# A nanobody against the helical face of RsbW

The surface covered by the binder was a mostly helical face of the serine-protein kinase RsbW from Thermotogota, where hydrophobic side chains lay among charged ones beside a short stretch of loop. The sequence used may be one domain of the protein.

Target sequence: MTERLSIEFNAIIDHVRVIRGALRSFLRSKEINATQVFDTELALSEAVVNVIKHTYRFEPTQTVYLTILWEPEERACTFLLEDSGKTVSPEKMLSRDLDDLKDHGLGVYIIKSLMDEVTYSPREDGSGNRLTMKKRFRP

Starting nanobody (VHH): EVQLVESGGGLVQPGGSLRLSCAASGGTSSDDVYGWFRQAPGKEREFVAAISLKGGPTAYADSVKGRFTISADNSKNTAYLQMNSLKPEDTAVYYCAKDNDDYNEDWGQGTLVTVSS

Structure prediction before any mutation:
Amino acid sequence: MTERLSIEFNAIIDHVRVIRGALRSFLRSKEINATQVFDTELALSEAVVNVIKHTYRFEPTQTVYLTILWEPEERACTFLLEDSGKTVSPEKMLSRDLDDLKDHGLGVYIIKSLMDEVTYSPREDGSGNRLTMKKRFRP
Amino acid sequence: EVQLVESGGGLVQPGGSLRLSCAASGGTSSDDVYGWFRQAPGKEREFVAAISLKGGPTAYADSVKGRFTISADNSKNTAYLQMNSLKPEDTAVYYCAKDNDDYNEDWGQGTLVTVSS
């Protein structure tokens, strides 16, 4: 059965530690080994930091939306990380990927290396952006 | 504020080994992560390895797993990348990077590794 965990939090950098802890507990409950837990934790935390730091410029009243989907048959997680930042025109968003972001942070390289699939797109309601990341876990 | 100095690069034959060092100065230790990245001519920079100074977990790009080992010595504010079984494809400028307390990244100047017979 697909499981869903949804977390909304203010763009306060200290919440990154809370998100890391929640993810660690969630993945350990799925018997994911420590190495893969850390890989996932590192990539997700870098993605959250990118939203807080680069999209929201540390404005604490902004909201970050994180959805975690667990697919037990694939042993995979899908992460939907959404923000309310400015979107580019729809034409530019159709095939956008993570390489289009500026690269002054560790996060872009880490996310691309540690996640199996990464897609950047507008939110369905047009109110911001969505980063979709998927990780398949090996036994 | 933090200065990162890489060392240990050089010319090595395929199958050889090198150990890179990244010494940090000018900043404070915290819940930081050291990272190693590399960039070959004409290619984009790519992730190589990372280590968390808190607890010591490590992460590696698939292309280096089993061959490279990242480590850190907190008493020396230094991270290391032990590179074994080097291949010509590992030829690149290797950069050290470190997150600081404000999640701003500091980068070193890079050290060249050339793997050629």
């Amino acid at each position: 059965m697909t499981e869903r965990l949804s977390i909304e939090f203010n763009a306060i950098i200290d919440h990154v530690r809370v998100i890391r802890g929640a993810l660690r507990s969630f993945l350990r409950s799925k018997e994911i080994n420590a190495t893969q837990v850390f890989d996932t934790e590192l990539a997700l935390s870098e993605a959250v930091v990118n939203v807080i730091k680069h999209t929201y410029r540390f404005e604490p009243t902004q909201t970050v939306y994180l959805t975690i989907l667990w697919e037990p048959e694939e042993r995979a997680c899908t992460f939907l990380l959404e923000d309310s930042g400015k979107t580019v025109s729809p034409e530019k968003m159709l095939s956008r990927d993570l390489d289009d972001l500026k690269d002054h942070g560790l996060g872009v390289y880490i996310i691309k290396s540690l996640m199996d699939e990464v897609t950047y797109s507008p939110r369905e309601d047009g109110s911001g952006n969505r980063l979709t990341m998927k990780k398949r876990f090996r036994p | 504020e933090v200065q990162l100095v890489e060392s240990g690069g050089g010319l090595v034959q395929p199958g050889g080994s090198l150990r890179l060092s990244c010494a940090a100065s000018g900043g404070t230790s915290s819940d930081d992560v050291y990272g190693w990245f590399r960039q070959a001519p004409g290619k984009e920079r790519e992730f190589v390895a990372a280590i968390s100074l808190k607890g010591g977990p490590t992460a590696y790009a698939d292309s280096v797993k089993g061959r490279f080992t990242i480590s850190a010595d907190n008493s020396k504010n230094t991270a290391y990348l032990q590179m074994n079984s080097l291949k010509p494809e590992d030829t690149a400028v290797y950069y050290c990077a470190k997150d600081n307390d404000d999640y701003n990244e500091d980068w070193g100047q890079g050290t060249l590794v050339t793997v050629s017979s």

All structures and binding effects here were model predictions, and experiments might show something different. Residues were numbered sequentially along each chain, without an antibody numbering scheme. A script chose each edit and applied it to the template, meaning the best design up to that point.

## CDR1 and the middle of CDR3

The binder with Val33Leu, in CDR1, was a stronger predicted hit than the starting design. The start could not be placed on the target with confidence, whereas the mutant settled with Leu33 against the target's Leu42. The longer side chain probably reached a hydrophobic partner that valine could not. This mutant became the template.

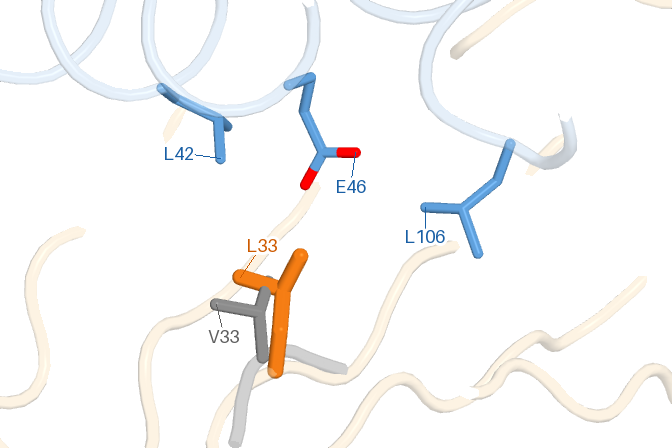
Val33Leu beside the target's Leu42, Glu46 and Leu106, with the old side chain gray, the new one orange and target residues blue. Here and below, any dashes link polar atoms that lie close in one sampled model; the text counts only contacts that most of the models share.

The Tyr103Gln mutant's modelled grip was far looser than the template's. In CDR3, Tyr103 had rested on the target's Ile13 and Val49 while its backbone hydrogen-bonded to the target's Lys53. With glutamine, no reliable placement remained, suggesting that a flexible polar side chain was a poor substitute for a ring on this hydrophobic patch.

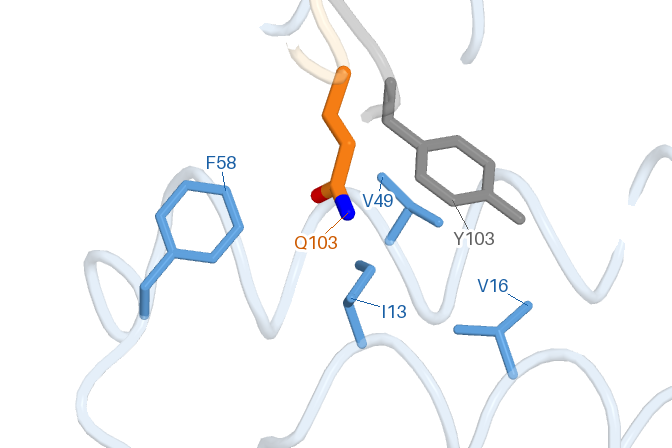
Tyr103Gln laid onto the earlier pose, with the target's Ile13, Val16, Val49 and Phe58.

The binder bearing Tyr103Gly was predicted to stick worse than the template. Without a side chain, the position only grazed the target's Lys53 and His54. The binder's framework residues Phe37 and Phe47 also lost contact with the target's Ile110 and Leu114, respectively, so the ring may have helped to seat the whole nanobody.

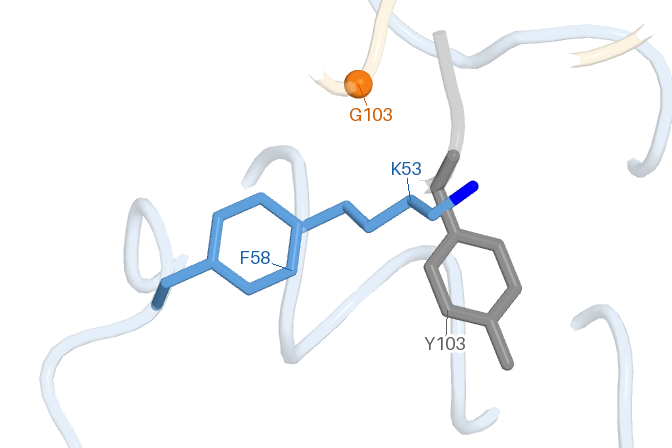
Tyr103Gly, with the old binder laid onto the new pose and the target's Lys53 and Phe58 drawn.

Asp101Glu, also in CDR3, gave a stronger computed hit and was carried forward. Neither acidic side chain touched the target consistently. Elsewhere, the binder's Lys54 no longer sat close to the target's Arg17, so relief of repulsion between positive charges was a possible, indirect explanation.

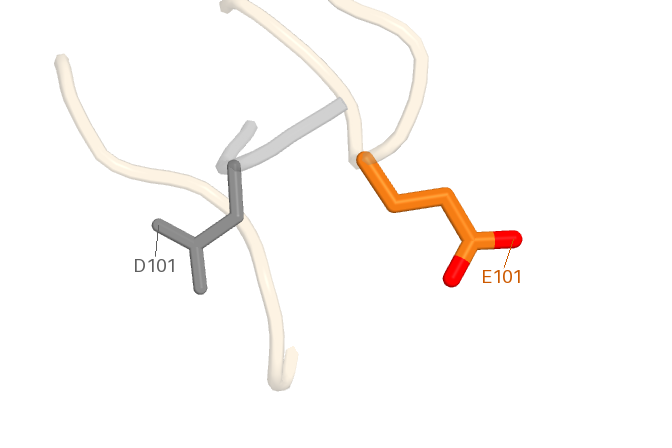
Asp101Glu, with the old binder laid onto the new pose and no target residue close enough to draw.

## CDR2 and a return to CDR1

With Leu53Pro in CDR2, the predicted grip was about as tight as before. Neither leucine nor proline made lasting contact with the target, which probably explained why the loop tolerated the swap. The template was retained.

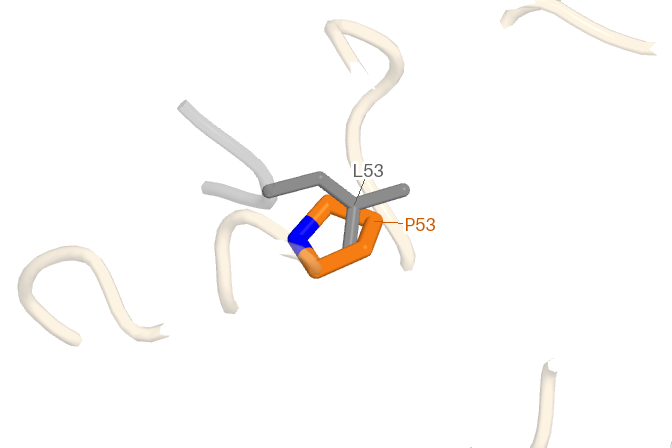
Leu53Pro, with no target residue near enough to be shown.

The binder bearing Ser52Phe, next door, was expected to stick worse than the template. Serine had already lain against the target's Phe38, and phenylalanine kept that contact while also reaching the target's Arg20. The added contact did not explain the decline, though the bulky ring may have crowded a spot that suited a small residue.

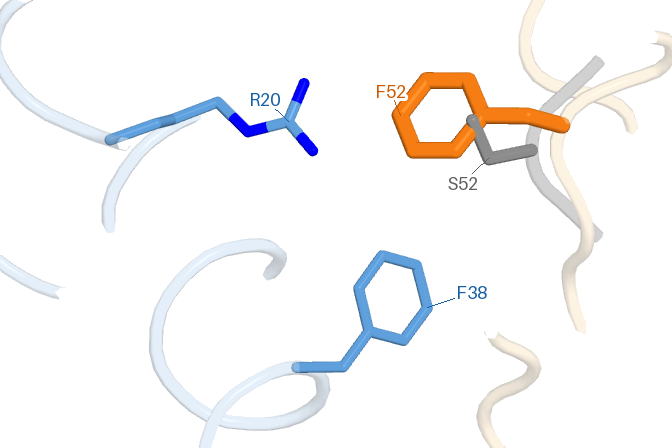
Ser52Phe with the target's Arg20 and Phe38.

Leu33Val, which restored the original CDR1 residue, made a weaker predicted hit than the template. Valine lost leucine's contact with the target's Leu42 and found no steady replacement. The binder's Glu105 gained a hydrogen bond to the backbone of the target's Leu106, but its Glu44 came near the similarly charged target Asp99. The reversal supported the idea that position 33 needed leucine's reach.

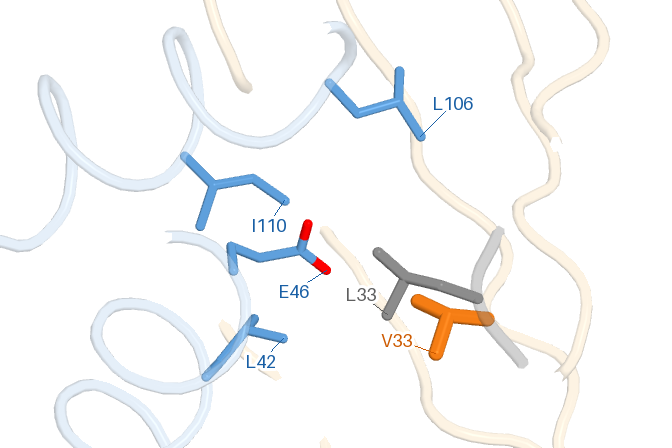
Leu33Val with the target's Leu42, Glu46, Leu106 and Ile110.

The Ala59Leu mutant's computed grip was much looser than before. This CDR2 alanine had sat against the target's Phe38, and with leucine the binder had no dependable pose. Although both residues are hydrophobic, there was probably room for little more than a methyl group.

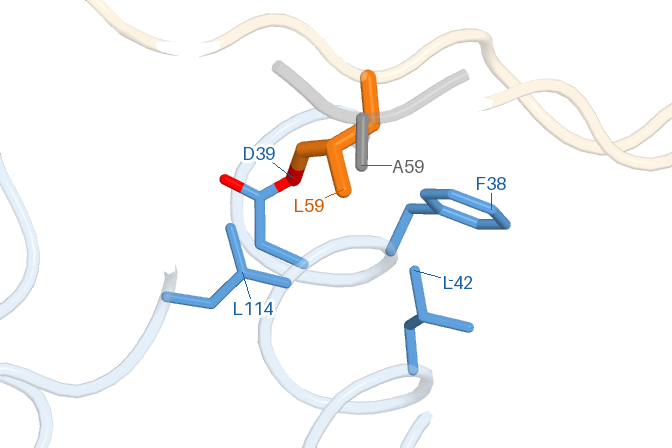
Ala59Leu with the target's Phe38, Asp39, Leu42 and Leu114.

## The CDR3 loop and the CDR2 edge

The binder bearing Tyr103Phe was predicted to stick worse than the template. Phenylalanine preserved the packing on the target's Ile13 and Val49 and the backbone bond to its Lys53, while the binder's Glu44 moved near the target's negative Asp99. The result suggested that tyrosine's hydroxyl mattered, although the local contacts did not show how.

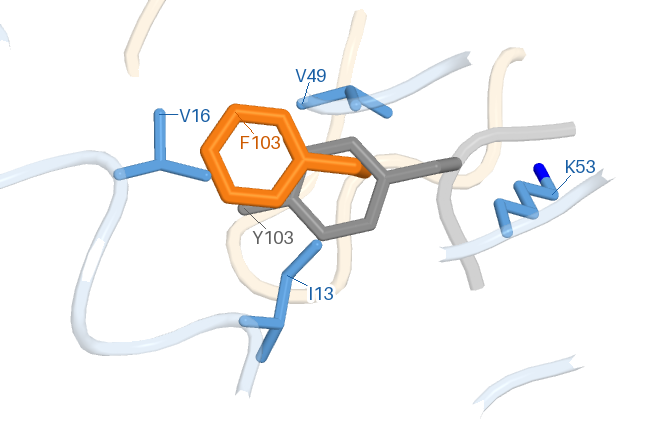
Tyr103Phe with the target's Ile13, Val16, Val49 and Lys53.

Thr58Phe, in CDR2, gave a far weaker modelled hit. Threonine had only brushed the target's Phe38 and Asp39, and the new ring found no steady partner as the binder shifted. The binder's Leu33 gained the target's Ile110, but its Arg45 left the target's Tyr109 and its Phe47 left Ile110 and Leu114. Losing this framework packing probably outweighed the gain.

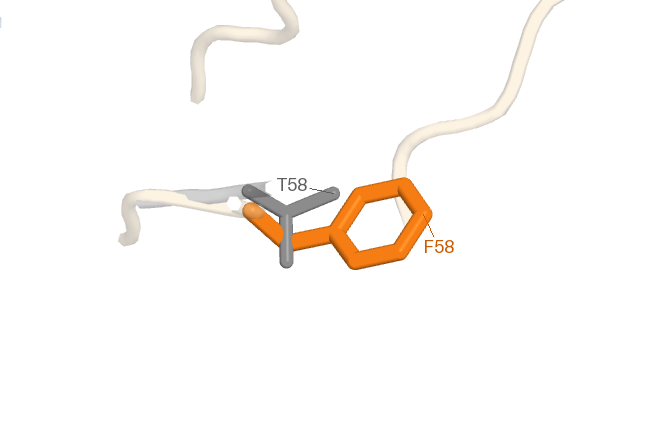
Thr58Phe, with the old binder laid onto the new pose and no target residue within drawing range.

With Asn104Leu in CDR3, the predicted grip was neither tighter nor looser than before. Asparagine's hydrogen bond to the target's Lys53 gave way to packing on its Ile110 and a backbone hydrogen bond to its Glu46. Meanwhile, the binder's Ala97 and Asp99 left the target's Leu106, and Tyr103 lost its backbone bond to Lys53. Gains and losses seemed to cancel, and the edit was not kept.

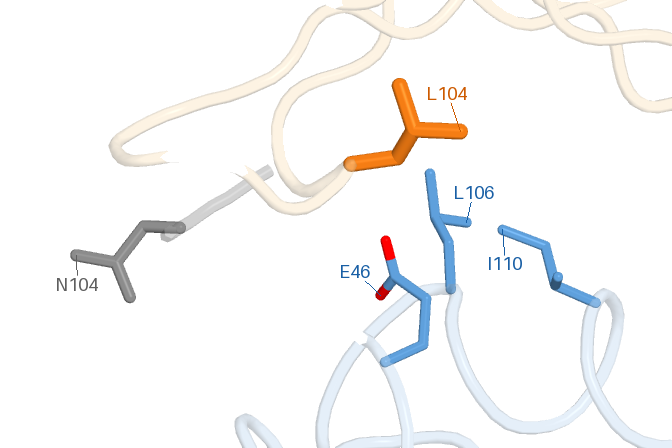
Asn104Leu, with the old binder laid onto the new pose and the target's Glu46, Leu106 and Ile110 drawn.

The binder bearing Glu105Val was expected to stick far worse than the template. The CDR3 glutamate had lain along the target's Gly105 and Leu106, whereas valine merely skimmed the target's Lys53. The binder's Trp107 also came away from the target's Tyr109. A short, branched side chain apparently could not replace glutamate's length and polar tip.

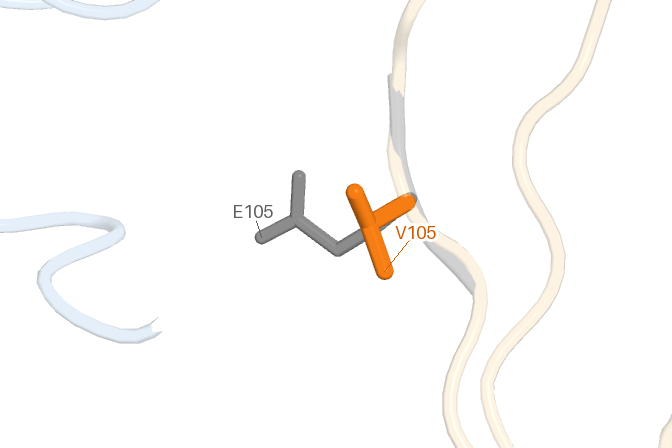
Glu105Val, with the old binder laid onto the new pose and no target residue close enough to appear.

Thr58Tyr was a much weaker predicted hit than the template. Threonine's light touch on the target's Phe38 and Asp39 gave way to a complex with no trustworthy arrangement. Taken with the phenylalanine mutant, this suggested that a large ring did not suit position 58, with or without a hydroxyl.

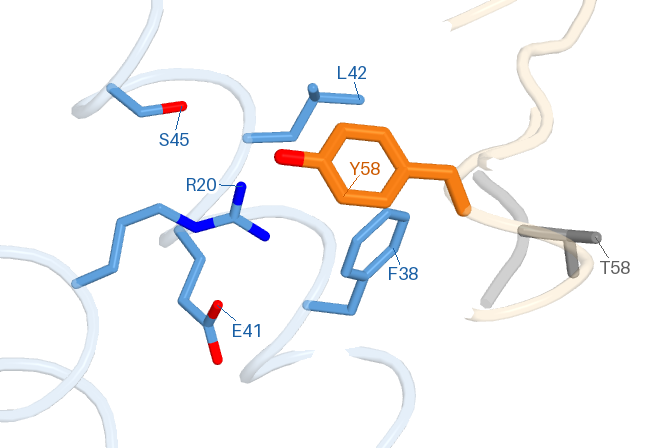
Thr58Tyr laid onto the earlier pose, with the target's Arg20, Phe38, Glu41, Leu42 and Ser45.

The Ala59Phe mutant's modelled grip was far looser than before. Replacing the methyl group that met the target's Phe38 again left the binder without a reliable pose. Aromatic rings can stack favorably, but here, as with leucine, lack of space seemed to dominate.

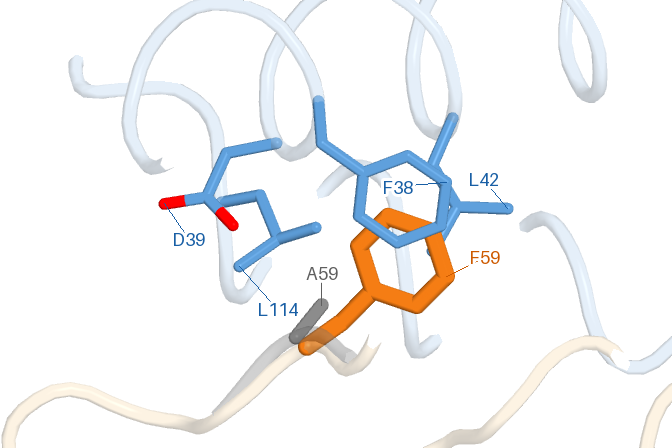
Ala59Phe laid onto the earlier pose, with the target's Phe38, Asp39, Leu42 and Leu114.

## The base of CDR3

The binder bearing Asp99Glu was predicted to stick far better and became the template. Like aspartate, glutamate packed against the target's Leu106 and stayed near its negative Glu46. The differences lay elsewhere: the binder's Tyr103 gained packing on the target's Val16 and a hydrogen bond to its Arg20, while the binder's Ala97 lost its packing on Leu106 and Asn104 its bond to the target's Lys53. The extra methylene may have let CDR3 settle so that the tyrosine fitted better.

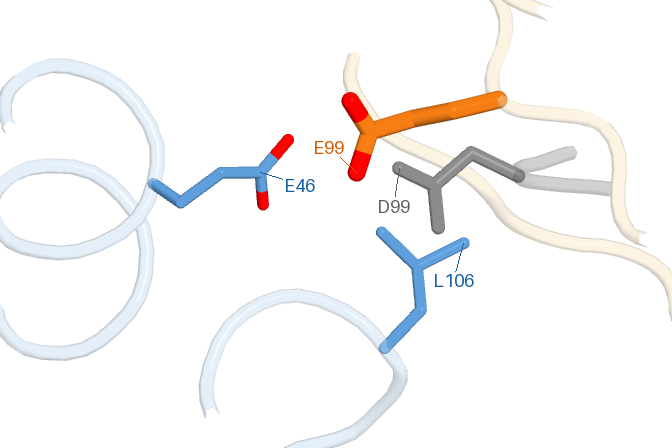
Asp99Glu with the target's Glu46 and Leu106.

Ala97Glu gave a far weaker computed hit than this new template. Alanine had scarcely reached the target's Leu106; glutamate pressed against it, and the binder shifted. The binder's Leu33, Ala50 and Lys54 picked up the target's Leu106, Ile110 and Phe38, respectively, but its Phe37 and Phe47 left Ile110 and its Arg45 left Tyr109. A larger, charged residue beside this hydrophobic patch probably dislodged the framework.

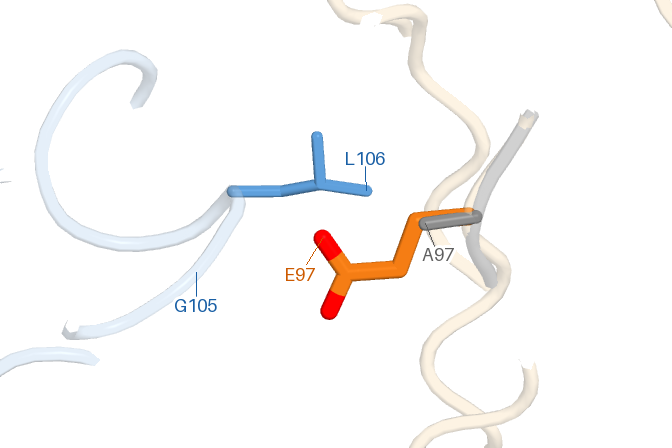
Ala97Glu, with the old binder laid onto the new pose and the target's Gly105 and Leu106 drawn.

## The whole interface

The best design combined Val33Leu, Asp101Glu and Asp99Glu. It was predicted to bind far better than the start, with a confidently modelled interface.

Final nanobody: EVQLVESGGGLVQPGGSLRLSCAASGGTSSDDLYGWFRQAPGKEREFVAAISLKGGPTAYADSVKGRFTISADNSKNTAYLQMNSLKPEDTAVYYCAKENEDYNEDWGQGTLVTVSS

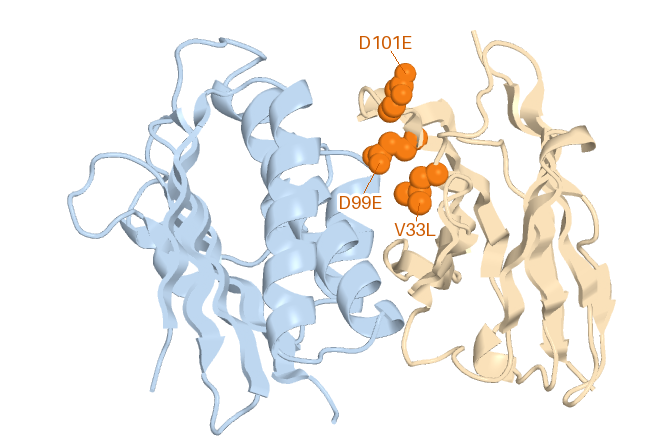
The final complex, with the target pale blue, the binder pale orange and side chains that differ from the start as orange spheres.

The predictions favored aromatic cover for the target's Leu106, Tyr109, Ile110 and Leu114, supplied by the framework's Phe37, Phe47 and Trp107. Alongside them, the binder's Arg45 rested on Tyr109 and its Glu44 formed a salt bridge with the target's Lys102. These framework positions were never edited, but several weaker mutants lost some of their packing.

In the loops, the predictions favored leucine at 33 to reach the target's Leu42, and tyrosine at 103 to cover its Ile13, Val16 and Val49 and bond to its Arg20. Glutamate was preferred at 105, where it lay along the target's loop and bonded to the Leu106 backbone. It also beat aspartate at 99 and 101, apparently indirectly.

Near the target's Phe38, the models favored keeping the binder's Ser52, Thr58 and Ala59 small. The changes to avoid were added bulk there, a long charged residue at 97, and any new contact gained at the expense of the framework's hydrophobic packing.